# Shaping a minibinder against the phosphatase YwlE

The starting design is a helical, 92-residue minibinder that lays its third helix against YwlE, a low molecular weight protein-tyrosine-phosphatase from Bacillota.

Target: MLKKVLFVCTGNTCRSSMAEAIAKKIAEEKNIKDIEFSSAGVSAFTGDKASVQAVEAAALFGADLTKHAARRIDKEMVKEADIIFTMTCSHKAILLSLLPEMEHKIFTLKGYVDGRDSDIDDPFGYPVNVYLDCAESLRKYITKAITKLAK

Starting design: MTEKEKREKAFNEAIEEFKKNPGNIELFSRLPPFRDPLDLIQALIDMRKIMTKEQLKEVGEKLLAELIKEQGLSDEEVERVRKVADKIIEEQ

The predicted pose of the binder on its target:
Amino acid sequence: MLKKVLFVCTGNTCRSSMAEAIAKKIAEEKNIKDIEFSSAGVSAFTGDKASVQAVEAAALFGADLTKHAARRIDKEMVKEADIIFTMTCSHKAILLSLLPEMEHKIFTLKGYVDGRDSDIDDPFGYPVNVYLDCAESLRKYITKAITKLAK
Amino acid sequence: MTEKEKREKAFNEAIEEFKKNPGNIELFSRLPPFRDPLDLIQALIDMRKIMTKEQLKEVGEKLLAELIKEQGLSDEEVERVRKVADKIIEEQ
Repeated sequence: MLKKVLFVCTGNTCRSSMAEAIAKKIAEEKNIKDIEFSSAGVSAFTGDKASVQAVEAAALFGADLTKHAARRIDKEMVKEADIIFTMTCSHKAILLSLLPEMEHKIFTLKGYVDGRDSDIDDPFGYPVNVYLDCAESLRKYITKAITKLAK
Repeated sequence: MTEKEKREKAFNEAIEEFKKNPGNIELFSRLPPFRDPLDLIQALIDMRKIMTKEQLKEVGEKLLAELIKEQGLSDEEVERVRKVADKIIEEQ
């Protein structure tokens, strides 16, 4: 059965776009075919490209963001997802307050893995090395999350 | 063009015009009504980037009142939306 994972941040040009691309790369490497990945932002401008630094960081992890187009999250995306990983506690709180009936499928990424909510820090406005640190953190947590989902 | 696309276009145009004429909050009074609370919250986050706290509060309260009137939200839904909206307005 296909599972649909949705990554959520604010603009869908940095963290959640990298998360989607990295997750797809991890799934490819592990020959996982029953999980589908997508991403969106709470305040995204539809069609925005991933930031240059996010594209560069993802590329060093073998993930391609050059074709990414930002999406603004809507209720249909939330309904279609089997599980939602937010990059921060604030993103989670917004979604839970507005869509409390969806609580069972909305987690912070770190909270799903560690059992305690915490944030993936925003690299926006920093040089590419900060994006690389963020991408490595995402790779670590997404690998664990995918392993847990595959059980 | 869908109604969602029309509303998004109108909102983006208001944002761009506001950048040219900061202070003209009436640009946002002419928008098509928001259809659900998430759309309003998204708009508040966008407006926060370019407005003062006072402007955001005034515009946000008017848009929230319109959403409640147009969409018939329950008292519980209104309370949840207001709490989120207030937090966004105050977190400058």

On binder helix 3, Leu38 and Ile41 meet target Leu98, while Gln42, Ile45 and Asp46 face target Val42, Ser43 and Arg72. Binder Lys4 forms a salt bridge with target Asp74, and binder Arg80 reaches target Ser97 and Pro100.

All structures and effects of substitutions are inferred from computational predictions, not measured. Each variant is built on and compared with the incumbent, the best design so far.

## The middle of helix 3

Q: Is Q42V predicted to bind better or worse than the starting design?

A: Far better, and it becomes the incumbent. Glutamine hydrogen-bonds to target Arg72 and the backbone of target Val42 and Ile73. Valine gives up those bonds but still rests against target Val42 and Arg72. Binder Glu8, Asn12 and Ile45 gain contacts, suggesting that a compact side chain lets its neighbours settle closer.

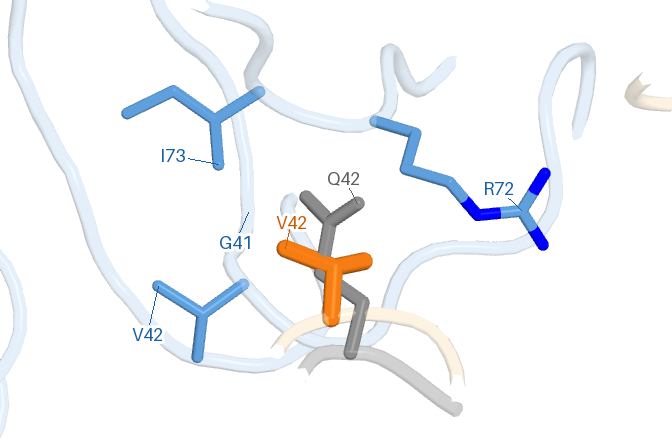
Q42V, with the old side chain gray, the new one orange, and target Val42, Arg72 and Ile73 blue. The close-ups each come from a single predicted structure, whose polar contacts are dashed; the text counts only contacts that most of the models share.

Q: Tighter or looser binding after L38K?

A: Much looser, by prediction. Leucine lies against target Asp74 and Leu98, whereas the lysine variant cannot be placed reliably. A charge beside Leu98 probably costs more than pairing with Asp74 could repay.

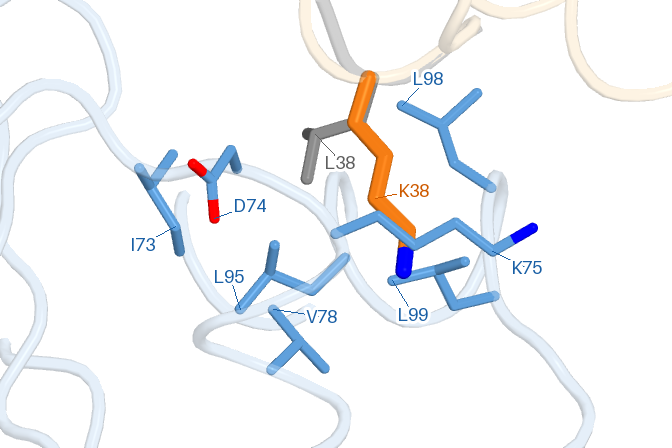
L38K, laid onto the incumbent's pose, near target Asp74 and Leu98.

Q: How does I41F fare against the incumbent?

A: It fares far worse in the model. Isoleucine touches target Leu98; with phenylalanine, the binder's position becomes uncertain. Both are hydrophobic, so the ring's bulk or shape is the likely problem.

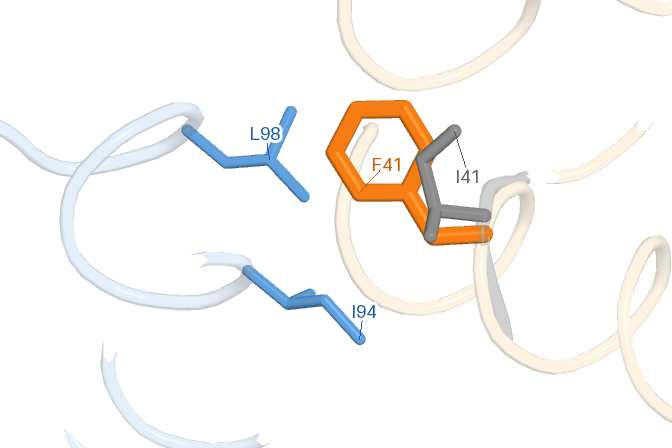
I41F, laid onto the incumbent's pose, near target Ile94 and Leu98.

Q: Is V42W a better binder, a worse one, or equivalent?

A: A far worse predicted binder. Valine's fit against target Val42 and Arg72 gives way to an unreliable arrangement, presumably because tryptophan needs too much room.

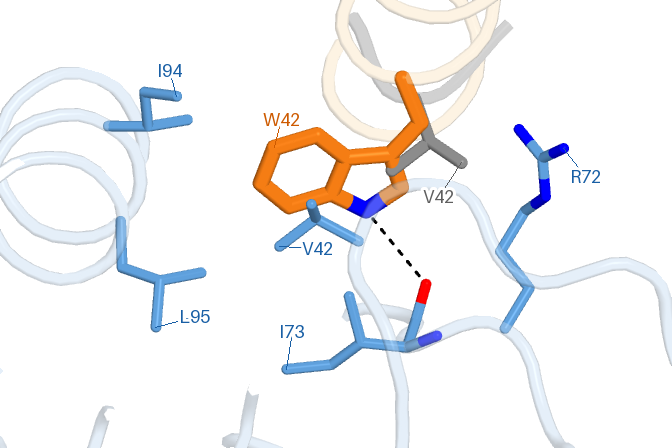
V42W among target Val42, Arg72 and Ile73.

## The loop before helix 3, and helix 5

Q: In the model, does R35K tighten or loosen the complex?

A: It loosens the modelled complex. This loop arginine forms salt bridges with target Asp74 and Glu76, while lysine keeps only Glu76. Arginine's broader charged group may span the acids better. Elsewhere, binder Lys4 gains packing with target Asp74, and binder Val81 leaves target Leu98.

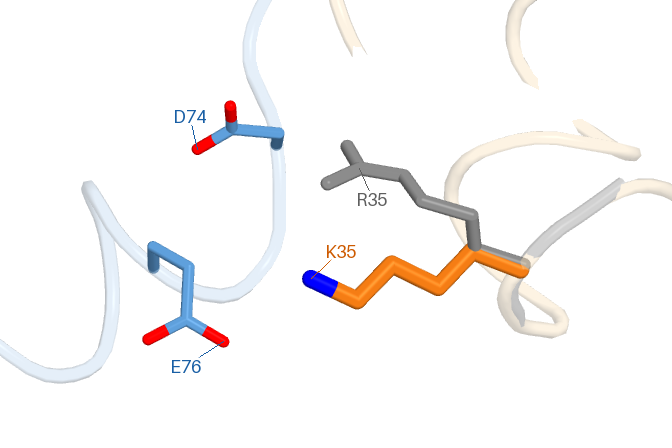
R35K beside target Asp74 and Glu76.

Q: Should someone ordering R80M expect better or worse binding?

A: Worse; predicted binding drops sharply. From helix 5, arginine hydrogen-bonds to the backbone of target Ser97 and leans on Pro100. Methionine merely touches Ser97, and binder Val81 loses target Leu98. The missing hydrogen bond plausibly contributes.

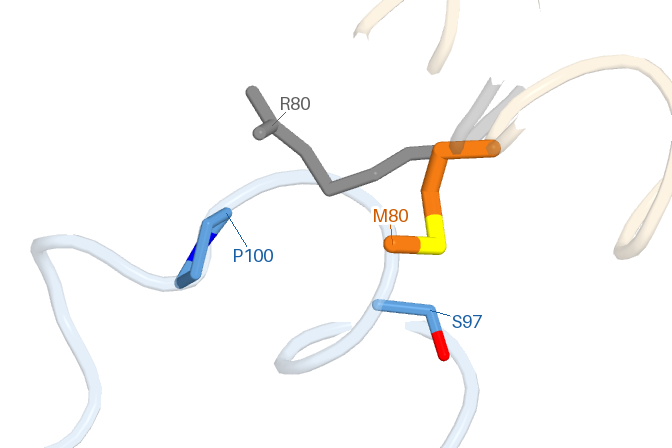
R80M beside target Ser97 and Pro100.

## Across helices 3 to 5

Q: Tighter or looser after D39H?

A: Looser, the model predicts. On helix 3, aspartate only grazes target Ile73 and Asp74, and histidine makes no lasting contact. Binder Phe11 and Leu38 gain packing while Val81 loses it, so the contacts offer no clear explanation.

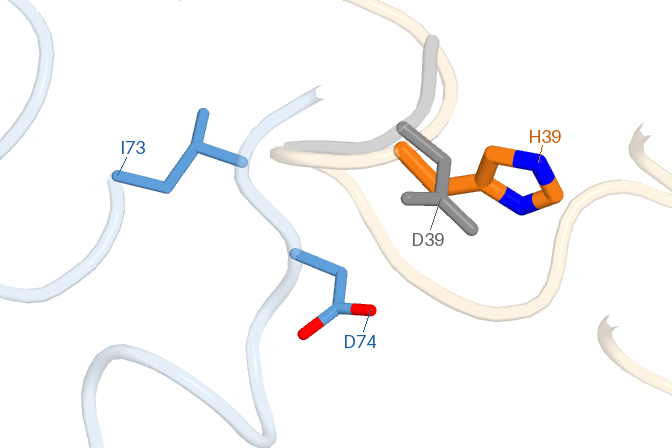
D39H near target Ile73 and Asp74.

Q: How do K49P and E66M fare together?

A: They fare worse in the prediction. Binder Lys49 hydrogen-bonds to target Ser43; proline loses that bond and may distort helix 3. Binder Val81 also parts from target Leu98. Position 66, on helix 4, has no stable target contact either way, but neither substitution is tested alone.

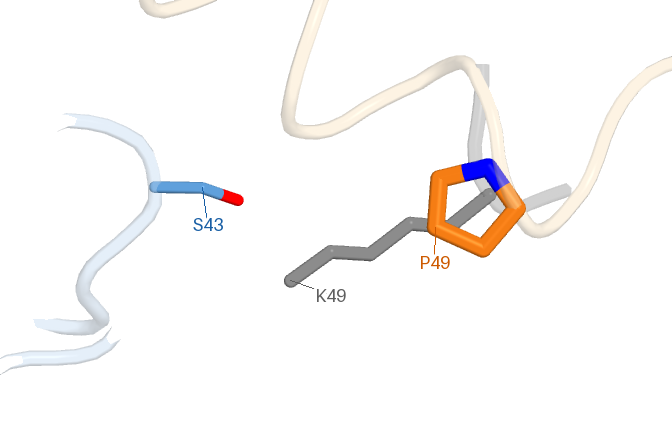
K49P near target Ser43.

Q: Is R80Q a better binder, a worse one, or equivalent?

A: A far worse binder, as computed. No dependable complex emerges. Glutamine can donate hydrogen bonds, but it is shorter than arginine and, like methionine, neutral. The site at target Ser97 and Pro100 may need arginine's reach and charge together.

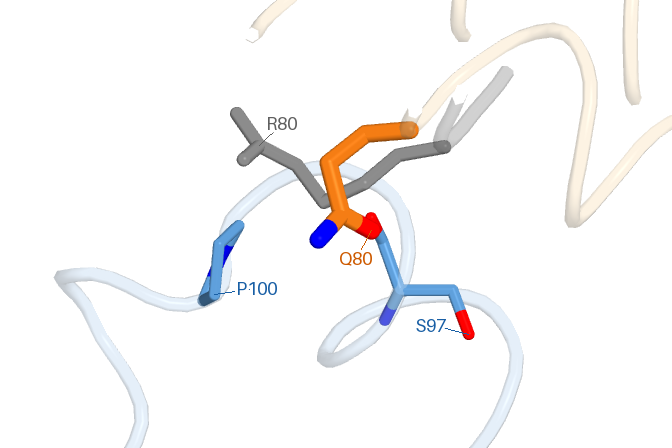
R80Q near target Ser97 and Pro100.

Q: Does I41P tighten or loosen the modelled complex?

A: It greatly loosens the predicted complex, leaving the docking uncertain. Proline removes the isoleucine that meets target Leu98 and probably disrupts helix 3, since it cannot donate a backbone hydrogen bond.

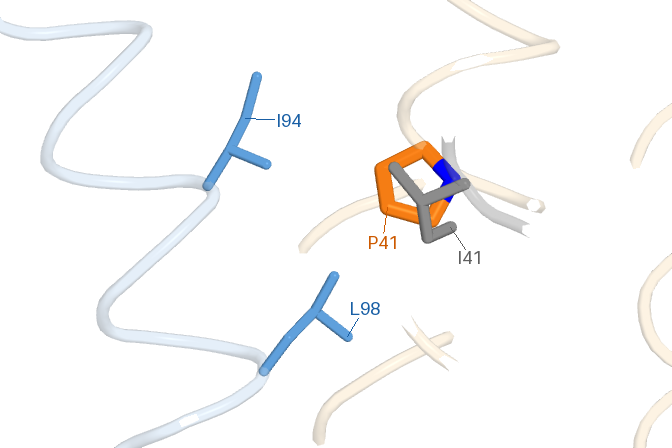
I41P near target Ile94 and Leu98.

## Helices 1 and 4

Q: Does pairing N12R with Q71H give better or worse binding?

A: Better; predicted binding improves, and both substitutions join the incumbent. On helix 1, Asn12 hydrogen-bonds to target Arg72. Arginine instead lies against target Phe45 and bonds to the Thr46 backbone, perhaps thanks to its length. Binder Glu8 and Phe11 also gain contacts. Position 71, on helix 4, makes no persistent contact before or after, though the credit cannot be divided. Binder Val81 loses target Leu98 here too, so that contact seems dispensable.

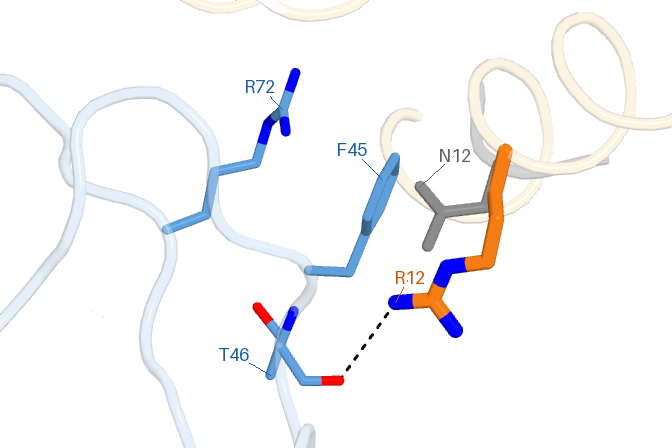
N12R beside target Phe45, Thr46 and Arg72.

Q: Tighter or looser after E8D?

A: Looser in the model. Glutamate, on helix 1, hydrogen-bonds to both the side chain and backbone of target Thr46. The shorter aspartate loses the backbone bond, which may outweigh its gains, including a salt bridge with target Arg72.

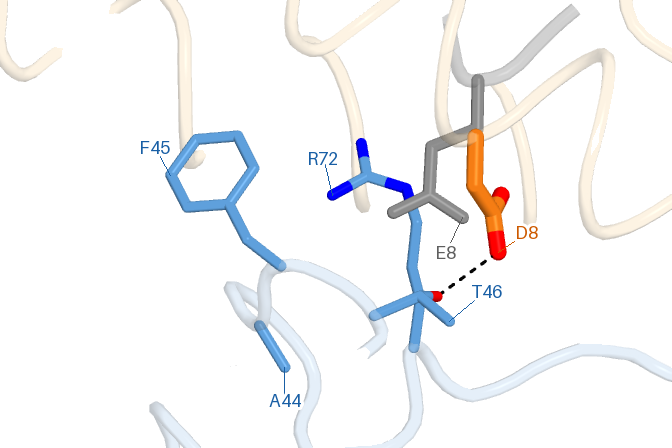
E8D beside target Phe45, Thr46 and Arg72.

## The flanks and centre of the interface

Q: How does the variant with D36E and R80Y fare?

A: It is predicted to fare far worse. In the incumbent, loop residue Asp36 touches target Lys75, and Arg80 holds target Ser97 and Pro100. The variant has no trustworthy placement. Losing arginine fits the earlier results at position 80, but D36E may contribute.

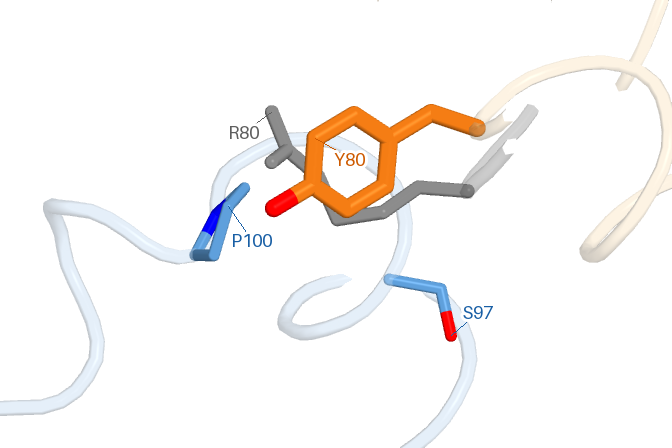
R80Y near target Ser97 and Pro100.

Q: Is V42K better, worse, or equivalent?

A: A far worse predicted binder, with no settled docking. Where valine nestles against target Val42 and Arg72, lysine probably brings both crowding and repulsion from that arginine.

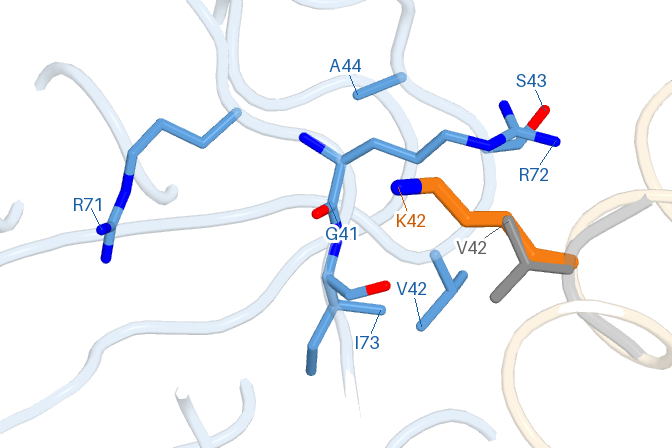
V42K, laid onto the incumbent's pose, near target Val42 and Arg72.

## Along helix 1

Q: In the model, does E8R tighten or loosen the complex?

A: It loosens the modelled complex greatly, and no reliable arrangement remains. Glutamate bonds to target Thr46 and rests on Arg72, so a longer, positive side chain there is likely repelled.

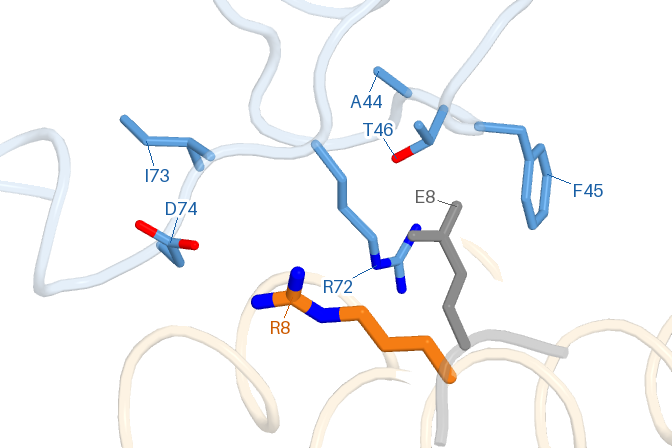
E8R, laid onto the incumbent's pose, near target Thr46 and Arg72.

Q: Should someone ordering F11L expect better or worse binding?

A: Better; predicted binding improves, making this the incumbent. Phenylalanine presses on target Arg72, which leucine only brushes. Binder Lys4 gains a hydrogen bond to that arginine's backbone and binder Ile15 meets target Phe45, although binder Asp46 loses packing with target Ser43. The smaller side chain may let helix 1 seat better.

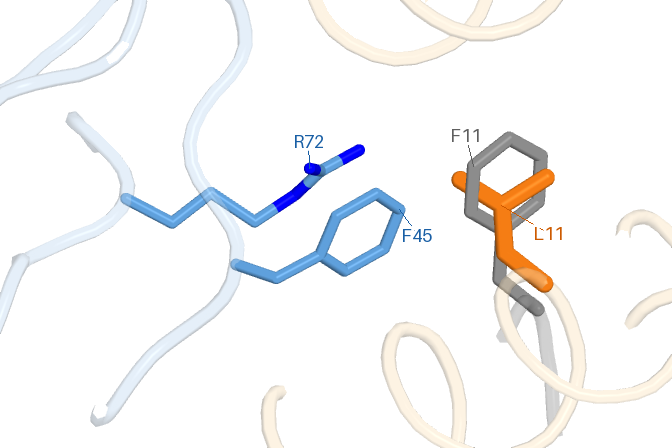
F11L beside target Phe45 and Arg72.

Q: Tighter or looser after K6E with R12N?

A: Much looser, by prediction. Binder Arg12 covers target Phe45, whereas asparagine returns to bonding with target Arg72. Binder Lys4 and Glu8 lose their bonds to the target backbone, and Glu8 leaves Phe45. Position 6 has no consistent contact in either form. This supports a role for Arg12, though the charge reversal in K6E could also matter.

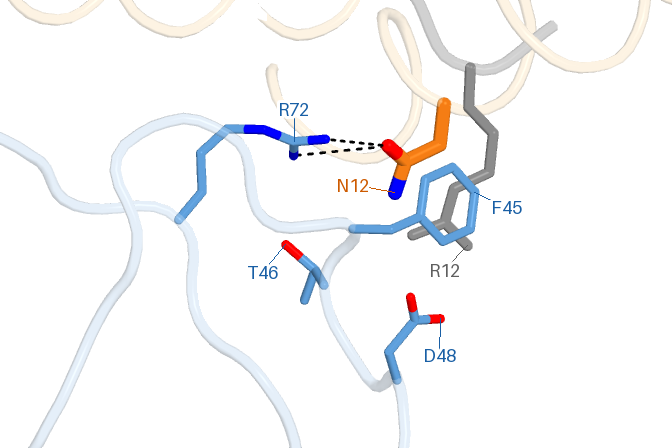
R12N beside target Phe45, Thr46 and Arg72.

## The whole interface

The best design overall carries Q42V, N12R, Q71H and F11L, and is predicted to bind far better than the start, with a confidently modelled interface.

Final design: MTEKEKREKALREAIEEFKKNPGNIELFSRLPPFRDPLDLIVALIDMRKIMTKEQLKEVGEKLLAELIKEHGLSDEEVERVRKVADKIIEEQ

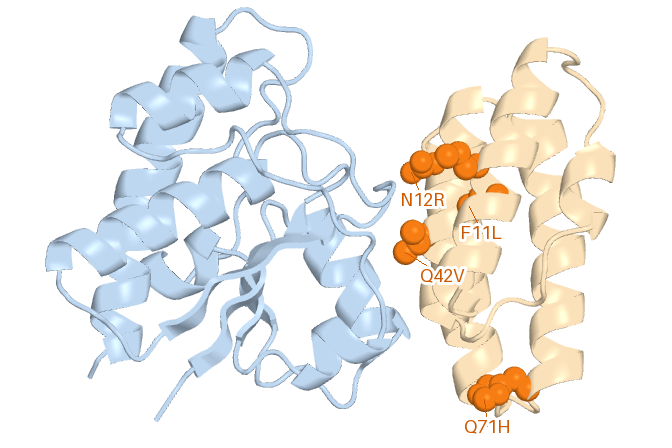
The final complex, with the target pale blue, the binder pale orange and the substituted side chains as orange spheres.

At the centre, the predictions favor aliphatic side chains: binder Leu38 and Ile41 against target Leu98, and a compact valine at binder position 42 against target Val42 and Arg72. On helix 1, they favor glutamate at 8 to reach target Thr46, leucine over phenylalanine at 11, and probably arginine at 12 against target Phe45, though that position changes only in paired substitutions. At the edges, they favor arginine at 35 near target Asp74 and Glu76, and at 80 for the backbone of target Ser97.

They argue against large rings at binder positions 41 and 42, positive charge at 8, 38 and 42, histidine at 39, and proline within helix 3.